# An antibody Fv against a phage head-tail adaptor

The target is a phage head-tail adaptor from a marine sediment metagenome, possibly a single domain of it.

Target sequence: MGISTRFLNRDVEVKRLTYSGTPKKGVFGVVATFKGYLRPLTEVQASANGFQFGQGFSLLADESADIKESDEITIEGKKYKVQGVANHDRGGLQHKRAILSLPEKQ

Starting Fv: VH: EVQLVESGGGLVQPGGSLRLSCAASGFTISDYSIHWVRQAPGKGLEWVAEFDPDDDDTYYADSVKGRFTISADTSKNTAYLQMNSLRAEDTAVYYCARDVYRILPKGIVRALQYWGQGTLVTVSS VL: DIQMTQSPSSLSASVGDRVTITCRASQSIYYALAWYQQKPGKAPKLLIYSASTLQSGVPSRFSGSRSGTDFTLTISSLQPEDFATYYCQQTVSDSWTFGQGTKVEIK

Folding the sequences together gives this model.
């Protein structure tokens, strides 16, 4: 049902507004790429995050992944908004879990 | 060193309930995903459920969704499978297993690395 | 769901034989495949994960490989303790699936 690609390690491209230079100038562009594991949120998880079922995803990535709240990410040409990022630990190895939403219209 | 021991299996009538336990030793259960996998007599392996310690997330096979609940009690280092509305087709040996579940820069690695001995659940009249 | 199709369903072999078991995924799973060995009355034992990485303590006569959606478990020189049923498993989706198993019997 249009969700099979979320089951594989995927190339993730992150875009963000950054400021640099003198005077400061905003540039919206790619800031990072990394491998991520995309899972759809369950019905319970979606409800807890204020999404309808099928509208939210979790993205797992290594602790070094440069991903932050409000980033725009692209996975296989599809865009997502990062709603939040949390750090987690598994057997002494840290990783990131990001909550993603689909844009309102794409 | 790493051990998983299942208990709580037995004979139950259709529509009944059982709770299986998976006692872990040699590791802290809240650091790893724990799965239940079942095997009907003379049949292959079927994945049943996952407890993911990232925000205590749970996942279920369609065949058990709404009837089974996986949980964990960190203070007892034990995972559970609450099985309700049991059917004859739920008859199987139930194994618990610990997931490798390593998230690395090159990607995620998952596999059921350590397994318990299994506990038999028989659902019949 | 991703279907995992193993072949053969069973085979007979002698000690010292080279044994090959294949598993085909119904769609791309990249390298997210594990192999397990199960003896009668025992729990499955992890042999290989990520298609080709040997689990700790597994003899080097076991190896795994991938060609597209086709995966192969090879036992280079079958030993008496290798007579068992072998399962592949995709580890990419939220609804994990196993192959139906391959029974390796003594000839």
């Amino acid at each position: 049902m249009g969700i099979s690609t979320r089951f594989l390690n995927r190339d993730v491209e992150v875009k963000r507004l950054t400021y640099s230079g003198t005077p400061k100038k905003g540039v919206f562009g790619v800031v990072a790429t990394f491998k991520g594991y995309l899972r759809p949120l369950t019905e319970v998880q979606a409800s807890a995050n204020g999404f309808q079922f099928g509208q939210g995803f979790s993205l797992l990535a290594d602790e070094s992944a440069d991903i932050k709240e409000s980033d725009e990410i692209t996975i296989e040409g599809k865009k997502y908004k990062v709603q939040g990022v949390a750090n987690h630990d598994r057997g002494g190895l840290q990783h990131k879990r990001a909550i993603l939403s689909l844009p309102e219209k794409q | 060193e790493v051990q998983l021991v299942e208990s709580g299996g037995g004979l139950v009538q259709p529509g009944g309930s059982l709770r299986l336990s998976c006692a872990a030793s040699g590791f802290t259960i809240s650091d790893y995903s724990i799965h239940w996998v079942r095997q009907a007599p003379g049949k292959g392996l079927e994945w049943v459920a996952e407890f993911d310690p990232d925000d205590d997330d749970t996942y279920y096979a369609d065949s058990v969704k709404g009837r089974f609940t996986i949980s964990a009690d960190t203070s007892k280092n034990t995972a559970y499978l609450q099985m309700n509305s049991l059917r004859a087709e739920d008859t199987a040996v139930y194994y618990c297993a610990r997931d490798v579940y390593r998230i690395l820069p090159k990607g995620i690695v998952r596999a059921l690395q350590y397994w318990g001995q299994g506990t038999l659940v028989t659902v019949s009249s | 769901d991703i279907q995992m199709t193993q072949s053969p369903s069973s085979l007979s072999a002698s000690v010292g034989d080279r044994v090959t078991i294949t598993c085909r995924a119904s769609q791309s799973i990249y390298y997210a495949l594990a192999w397990y060995q199960q003896k009668p009355g025992k729990a499955p034992k992890l042999l290989i994960y990520s298609a080709s990485t040997l689990q700790s303590g597994v003899p080097s006569r076991f190896s795994g490989s991938r060609s597209g959606t086709d995966f192969t478990l090879t036992i280079s020189s079958l030993q008496p303790e290798d007579f068992a049923t072998y399962y592949c498993q995709q580890t990419v989706s939220d609804s994990w699936t196993f192959g139906q198993g391959t029974k390796v019997e003594i000839k």

Heavy- and light-chain residues carry the prefixes H: and L: and are numbered sequentially along each chain; target residues have no prefix. All structures and outcomes here come from computation, not measurement.

The starting design binds mainly through its heavy chain. In CDR-H2, H:Glu50, H:Asp52, H:Asp54, H:Asp55 and H:Asp57 face the strand arginines Arg39, Arg90 and Arg97. CDR-H3 lies across Tyr37, Leu60, Ala61 and Asp62, CDR-H1 meets Gly91, and the light chain touches Leu8. This design is the first baseline, and any variant that improves on the baseline replaces it.

## 1. H:Asp57Asn/H:Pro105Asn

On this binder, H:Asp57Asn/H:Pro105Asn is predicted to loosen binding, and no reliable pose emerges. H:Asp57 pairs with Arg97 and hydrogen-bonds to Gln45, while H:Pro105 rests against Asp62. Losing the charge or the ring's rigidity could be responsible.

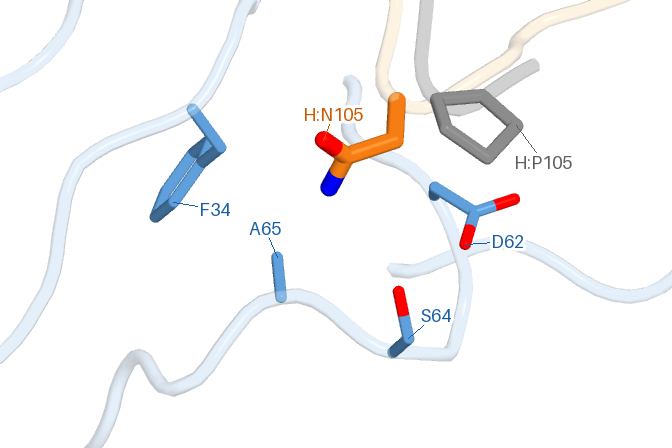
H:Pro105Asn near Phe34, Asp62, Ser64 and Ala65, with the old side chain gray, the new one orange and target residues blue. Each close-up shows one of several predicted models, with close polar atoms joined by dashes; the text goes by what most predictions agree on, which may be fewer bonds.

## 2. H:Asp54Phe

When H:Asp54Phe enters the baseline, predicted binding weakens and the pose becomes uncertain. The CDR-H2 aspartate lies against His88, pairs with Arg90 and hydrogen-bonds to His95. A large aromatic ring may be hard to fit into this polar site.

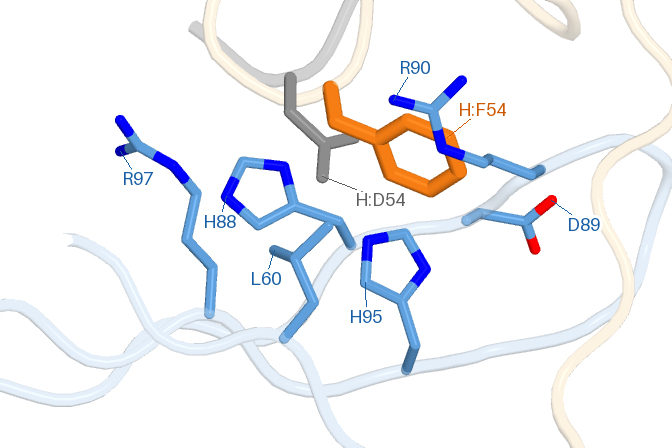
H:Asp54Phe laid onto the earlier pose, near His88, Arg90 and His95.

## 3. H:Asp52Tyr/H:Leu104Ile/H:Lys106Leu

Predicted affinity after H:Asp52Tyr/H:Leu104Ile/H:Lys106Leu is reduced, with no dependable placement of the Fv. H:Leu104 and H:Lys106 only graze Asp62 and Lys35, whereas H:Asp52 forms salt bridges with Arg39 and Arg90. Removing that carboxylate is the likeliest cause, though it is not tested alone.

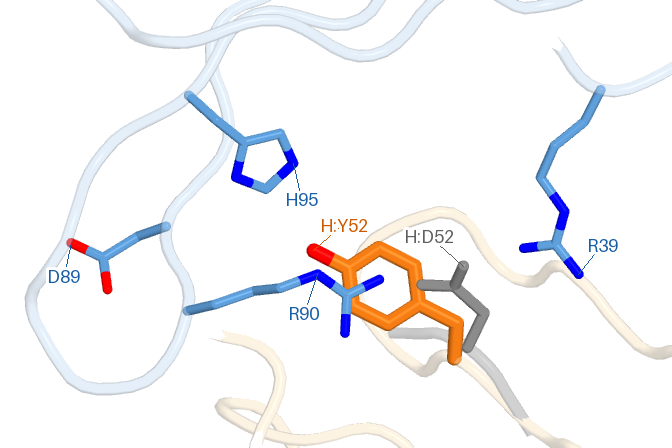
H:Asp52Tyr laid onto the earlier pose, near Arg39 and Arg90.

## 4. H:Asp54Pro/H:Ile108Val

With H:Asp54Pro/H:Ile108Val, binding is expected to increase, and this variant becomes the baseline. H:Pro54 packs against Arg90 and makes a backbone hydrogen bond to His88. Neighbouring H:Asp55 takes over the polar contacts with Arg90 and His95, although H:Asp52 loses Arg39. H:Val108 keeps the isoleucine's contacts with Asn9 and Tyr37.

Either substitution could supply the gain. Position 54 evidently need not be acidic, which suggests that phenylalanine's difficulty is its shape.

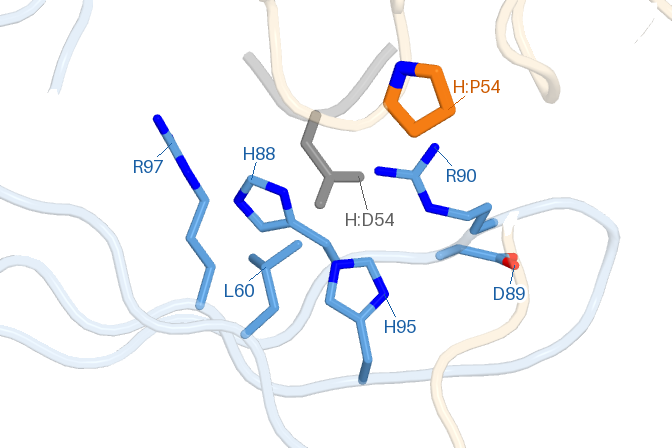
H:Asp54Pro near His88, Arg90 and His95.

## 5. L:Val92Asp

On this baseline, L:Val92Asp is predicted to bind far more tightly, and it is carried forward. The CDR-L3 valine packs against Leu8 and has a backbone hydrogen bond to Tyr37. Aspartate instead forms a salt bridge with Arg10 and bonds backbone to backbone with Leu8. Elsewhere, L:Asp94 reaches Arg6 and H:Asp55 pairs with Arg39, while hydrogen bonds to His88 and Gly91 lapse. The gain probably comes from giving the target's basic N-terminal segment an acidic partner.

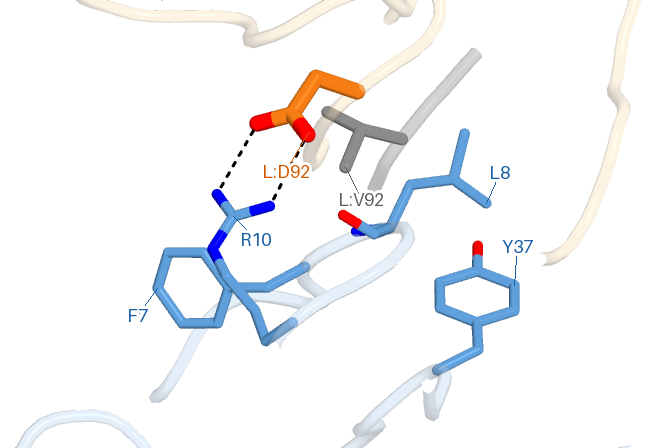
L:Val92Asp near Phe7, Leu8, Arg10 and Tyr37.

## 6. H:Asp52Thr/H:Tyr101Met/L:Tyr30Leu

When H:Asp52Thr/H:Tyr101Met/L:Tyr30Leu is introduced, modelled binding is greatly weakened. Threonine cannot keep the salt bridge to Arg90, and H:Asp55 loses its own. H:Met101 still touches Tyr37 and Arg90 but lacks the tyrosine's packing on Leu60 and hydrogen bond to Arg39. L:Leu30 stays against Arg10 without bonding to Glu76. Each substitution removes a polar interaction, so all may contribute.

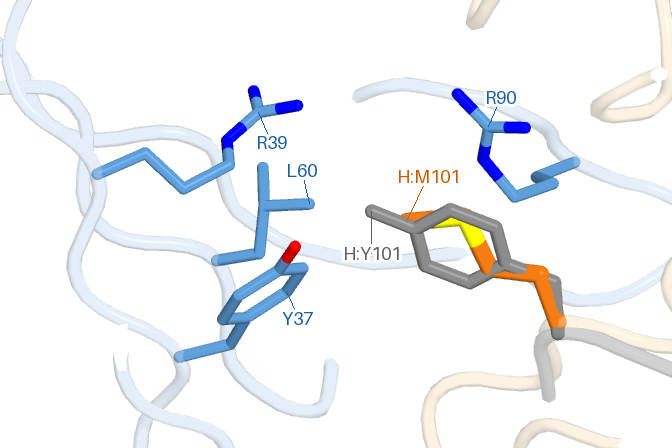
H:Tyr101Met near Tyr37, Arg39, Leu60 and Arg90.

## 7. H:Asp31Asn/H:Ile103Val/L:Asp94Pro

Computed affinity after H:Asp31Asn/H:Ile103Val/L:Asp94Pro is improved, and all three substitutions join the baseline. H:Asn31 restores the backbone hydrogen bond with Gly91 and removes a negative charge that began close to Asp89. H:Val103 covers Leu60, Ala61 and His95 as isoleucine did.

L:Pro94 trades contacts with Thr5 and Arg6 for packing on Phe7, which H:Tyr59 now also meets. Arg6 leaves H:Glu50 and pairs with L:Asp92. The credit cannot be divided among the substitutions.

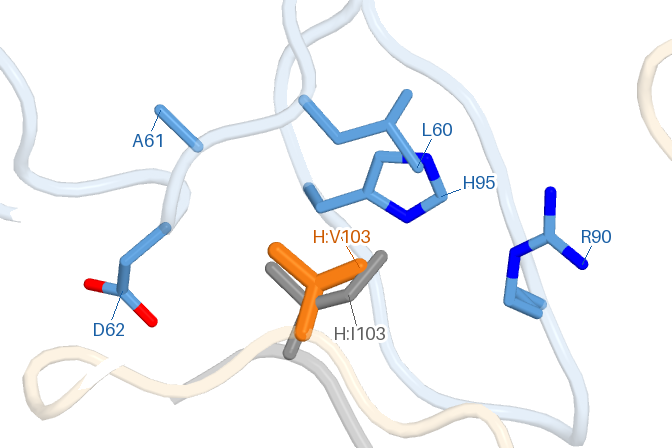
H:Ile103Val near Leu60, Ala61 and His95.

## 8. H:Tyr101Glu/H:Val103Glu/L:Ser28Ala

With H:Tyr101Glu/H:Val103Glu/L:Ser28Ala, binding is expected to fall sharply, and the Fv adopts a different pose. Both glutamates leave the Leu60 patch: H:Glu101 brushes Arg6 and H:Glu103 lies against Asn9. Position 28 loses its backbone-mediated hydrogen bonds to Arg6 and Arg10. Despite the nearby arginines, burying carboxylates against leucine and alanine is probably costly.

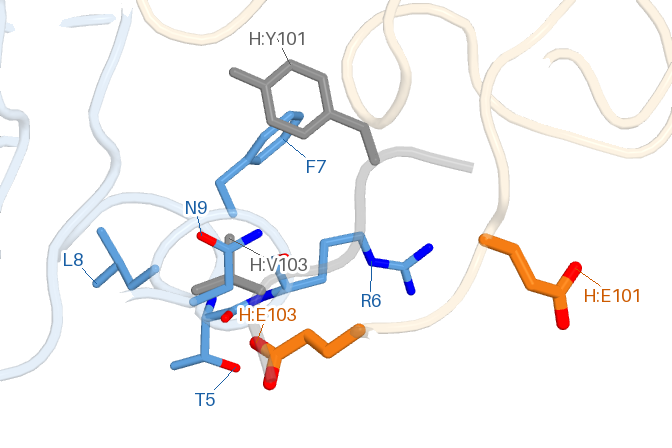
H:Tyr101Glu/H:Val103Glu near Arg6, Phe7 and Asn9, with the earlier binder laid onto the new pose.

## 9. H:Val103Leu/H:Pro105Leu

On this binder, H:Val103Leu/H:Pro105Leu is predicted to bind much more loosely, and no trustworthy pose is found. The original residues fit against Leu60, Ala61, His95 and Asp62. Leucine preserves their hydrophobicity, so added bulk or lost loop rigidity is the more plausible explanation.

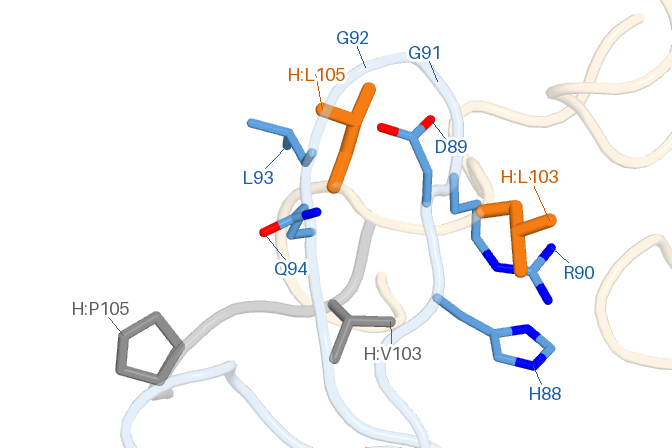
H:Val103Leu/H:Pro105Leu laid onto the earlier pose, with His88, Arg90 and Leu93 among the target residues drawn.

## 10. H:Val103Phe

When H:Val103Phe is introduced alone, predicted binding is much weaker. The ring reaches Leu60 and His95 but loses Ala61, and H:Tyr101 no longer packs on Leu60. The site seems too shallow for phenylalanine, which may crowd its neighbour away.

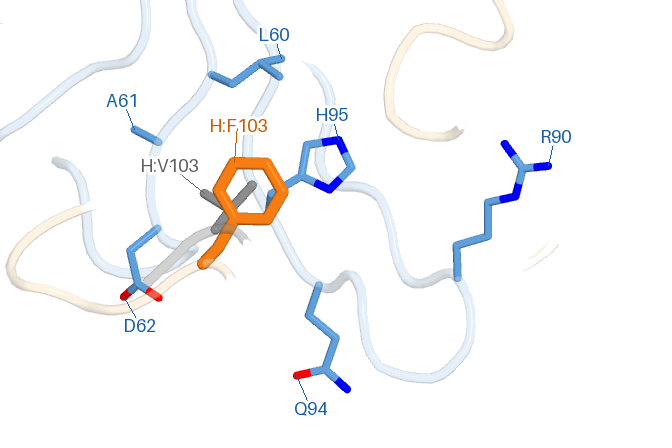
H:Val103Phe near Leu60, Ala61 and His95.

## 11. H:Tyr101Ile

Modelled affinity after H:Tyr101Ile is greatly reduced. Isoleucine retains Arg90 but loses Tyr37, Leu60 and the hydrogen bond to Arg39. H:Arg110 now sits near the like-charged Arg39, and H:Asn31 loses Gly91. As with methionine and glutamate, the replacement appears unable to match tyrosine's combination of a broad ring and a hydroxyl.

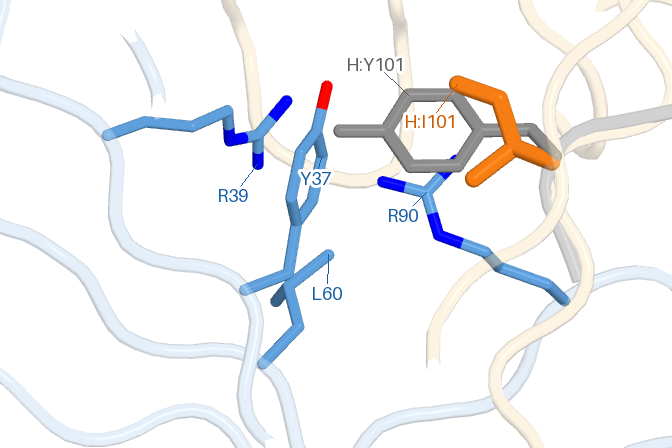
H:Tyr101Ile near Tyr37, Arg39, Leu60 and Arg90.

## 12. H:Val103Ile/L:Asp92Val/L:Pro94Asp

With H:Val103Ile/L:Asp92Val/L:Pro94Asp, which restores three starting residues, binding is expected to decrease substantially. H:Ile103 keeps the valine's contacts and adds Arg90. L:Val92 packs on Phe7 and Leu8 but cannot pair with Arg6 or Arg10. L:Asp94 still touches Phe7, while H:Tyr59 and L:Trp96 lose it. Given variant 5, the missing charge at position 92 probably explains much of the drop.

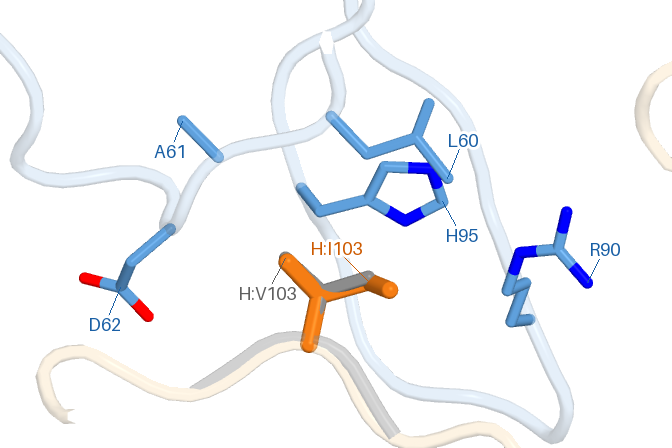
H:Val103Ile near Leu60, Ala61, Arg90 and His95.

## 13. H:Pro105Tyr/H:Lys106Gln

On this baseline, H:Pro105Tyr/H:Lys106Gln is predicted to bind far more loosely, in an altered pose. Proline's packing on Asp62 and lysine's faint touch on Lys35 vanish, and neither replacement finds a stable partner. Together with variants 1 and 9, this suggests that proline shapes the CDR-H3 tip, although it is never replaced alone.

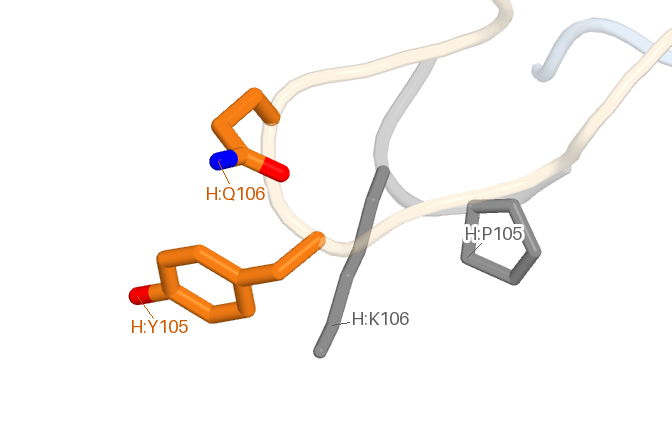
H:Pro105Tyr/H:Lys106Gln, with the earlier binder laid onto the new pose and no target residue near enough to draw.

## 14. H:Tyr32Gln/H:Asp57Val/L:Tyr30Phe

When H:Tyr32Gln/H:Asp57Val/L:Tyr30Phe is introduced, predicted binding is essentially unchanged, and the baseline stands. H:Gln32 only skims Gly91, where tyrosine packs. H:Val57 stays against Thr42 without the aspartate's hydrogen bond. L:Phe30 settles on Arg10, which the tyrosine here barely reaches. These positions seem tolerant, though small effects may cancel.

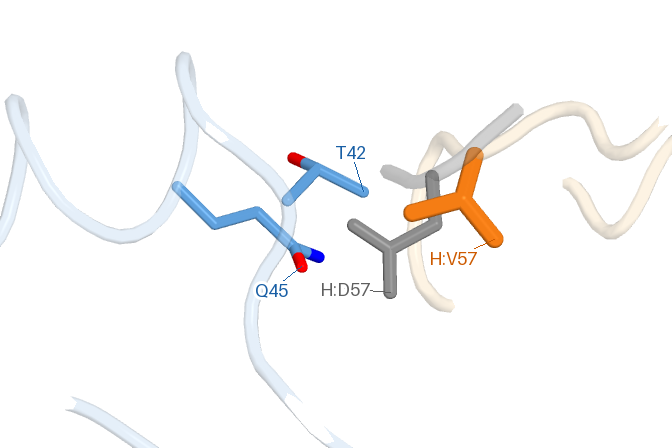
H:Asp57Val near Thr42 and Gln45.

## 15. H:Tyr32Arg

Computed affinity after H:Tyr32Arg is about the same, so the substitution is not kept. Arginine packs against Gly91 as tyrosine does, and H:Asn31 gains a hydrogen bond to Asp89. This loop contact apparently does not require an aromatic ring.

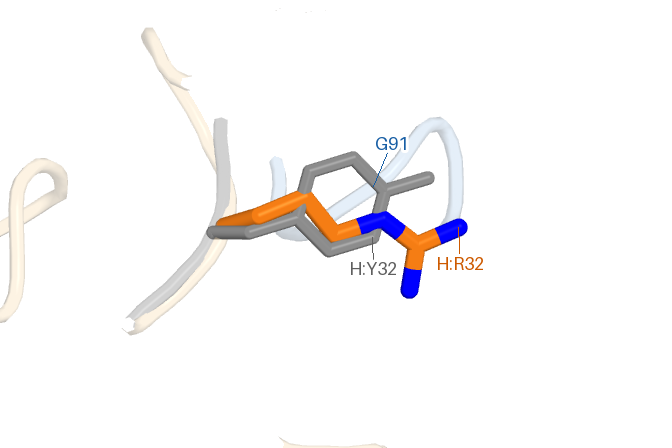
H:Tyr32Arg near Gly91.

## The final design

The best design is variant 7, carrying H:Asp31Asn/H:Asp54Pro/H:Ile103Val/H:Ile108Val/L:Val92Asp/L:Asp94Pro. It is predicted to bind far more tightly than the starting Fv, with a confidently modelled interface.

Final Fv: VH: EVQLVESGGGLVQPGGSLRLSCAASGFTISNYSIHWVRQAPGKGLEWVAEFDPPDDDTYYADSVKGRFTISADTSKNTAYLQMNSLRAEDTAVYYCARDVYRVLPKGVVRALQYWGQGTLVTVSS VL: DIQMTQSPSSLSASVGDRVTITCRASQSIYYALAWYQQKPGKAPKLLIYSASTLQSGVPSRFSGSRSGTDFTLTISSLQPEDFATYYCQQTDSPSWTFGQGTKVEIK

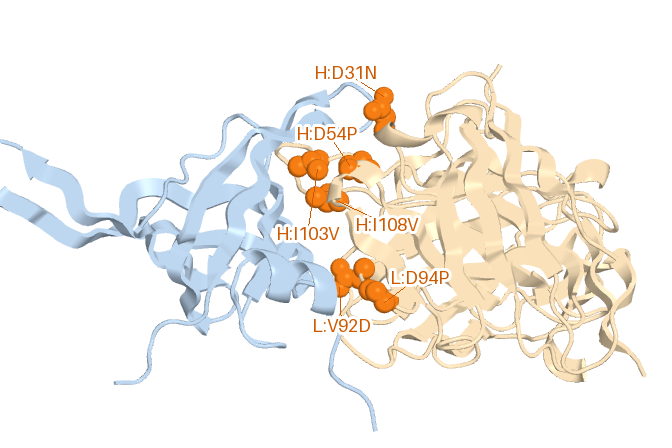
The final complex, with the target pale blue, the binder pale orange and side chains that differ from the start as orange spheres.

## What the target asks of a binder

The predictions favor carboxylates facing the target's arginines: L:Asp92 for Arg6 and Arg10, H:Asp52 for Arg90, and H:Asp55 for Arg39, Arg90 and Arg97. The evidence is most direct for L:Asp92.

Between these charged regions, they favor close, uncharged packing. H:Tyr101 spans Tyr37, Leu60 and Arg90 while hydrogen-bonding to Arg39, and a compact β-branched residue at H:103 fits Leu60, Ala61 and His95. Prolines at H:54, H:105 and L:94 pack on Arg90, Asp62 and Phe7, respectively, though their individual contributions are unresolved. H:32, H:57 and L:30 appear to allow more variety in the final pose.

The predictions argue against large aromatics at H:54 and H:103, glutamates on the Leu60 patch, and replacing H:Tyr101, L:Asp92 or, less certainly, H:Asp52 and H:Pro105.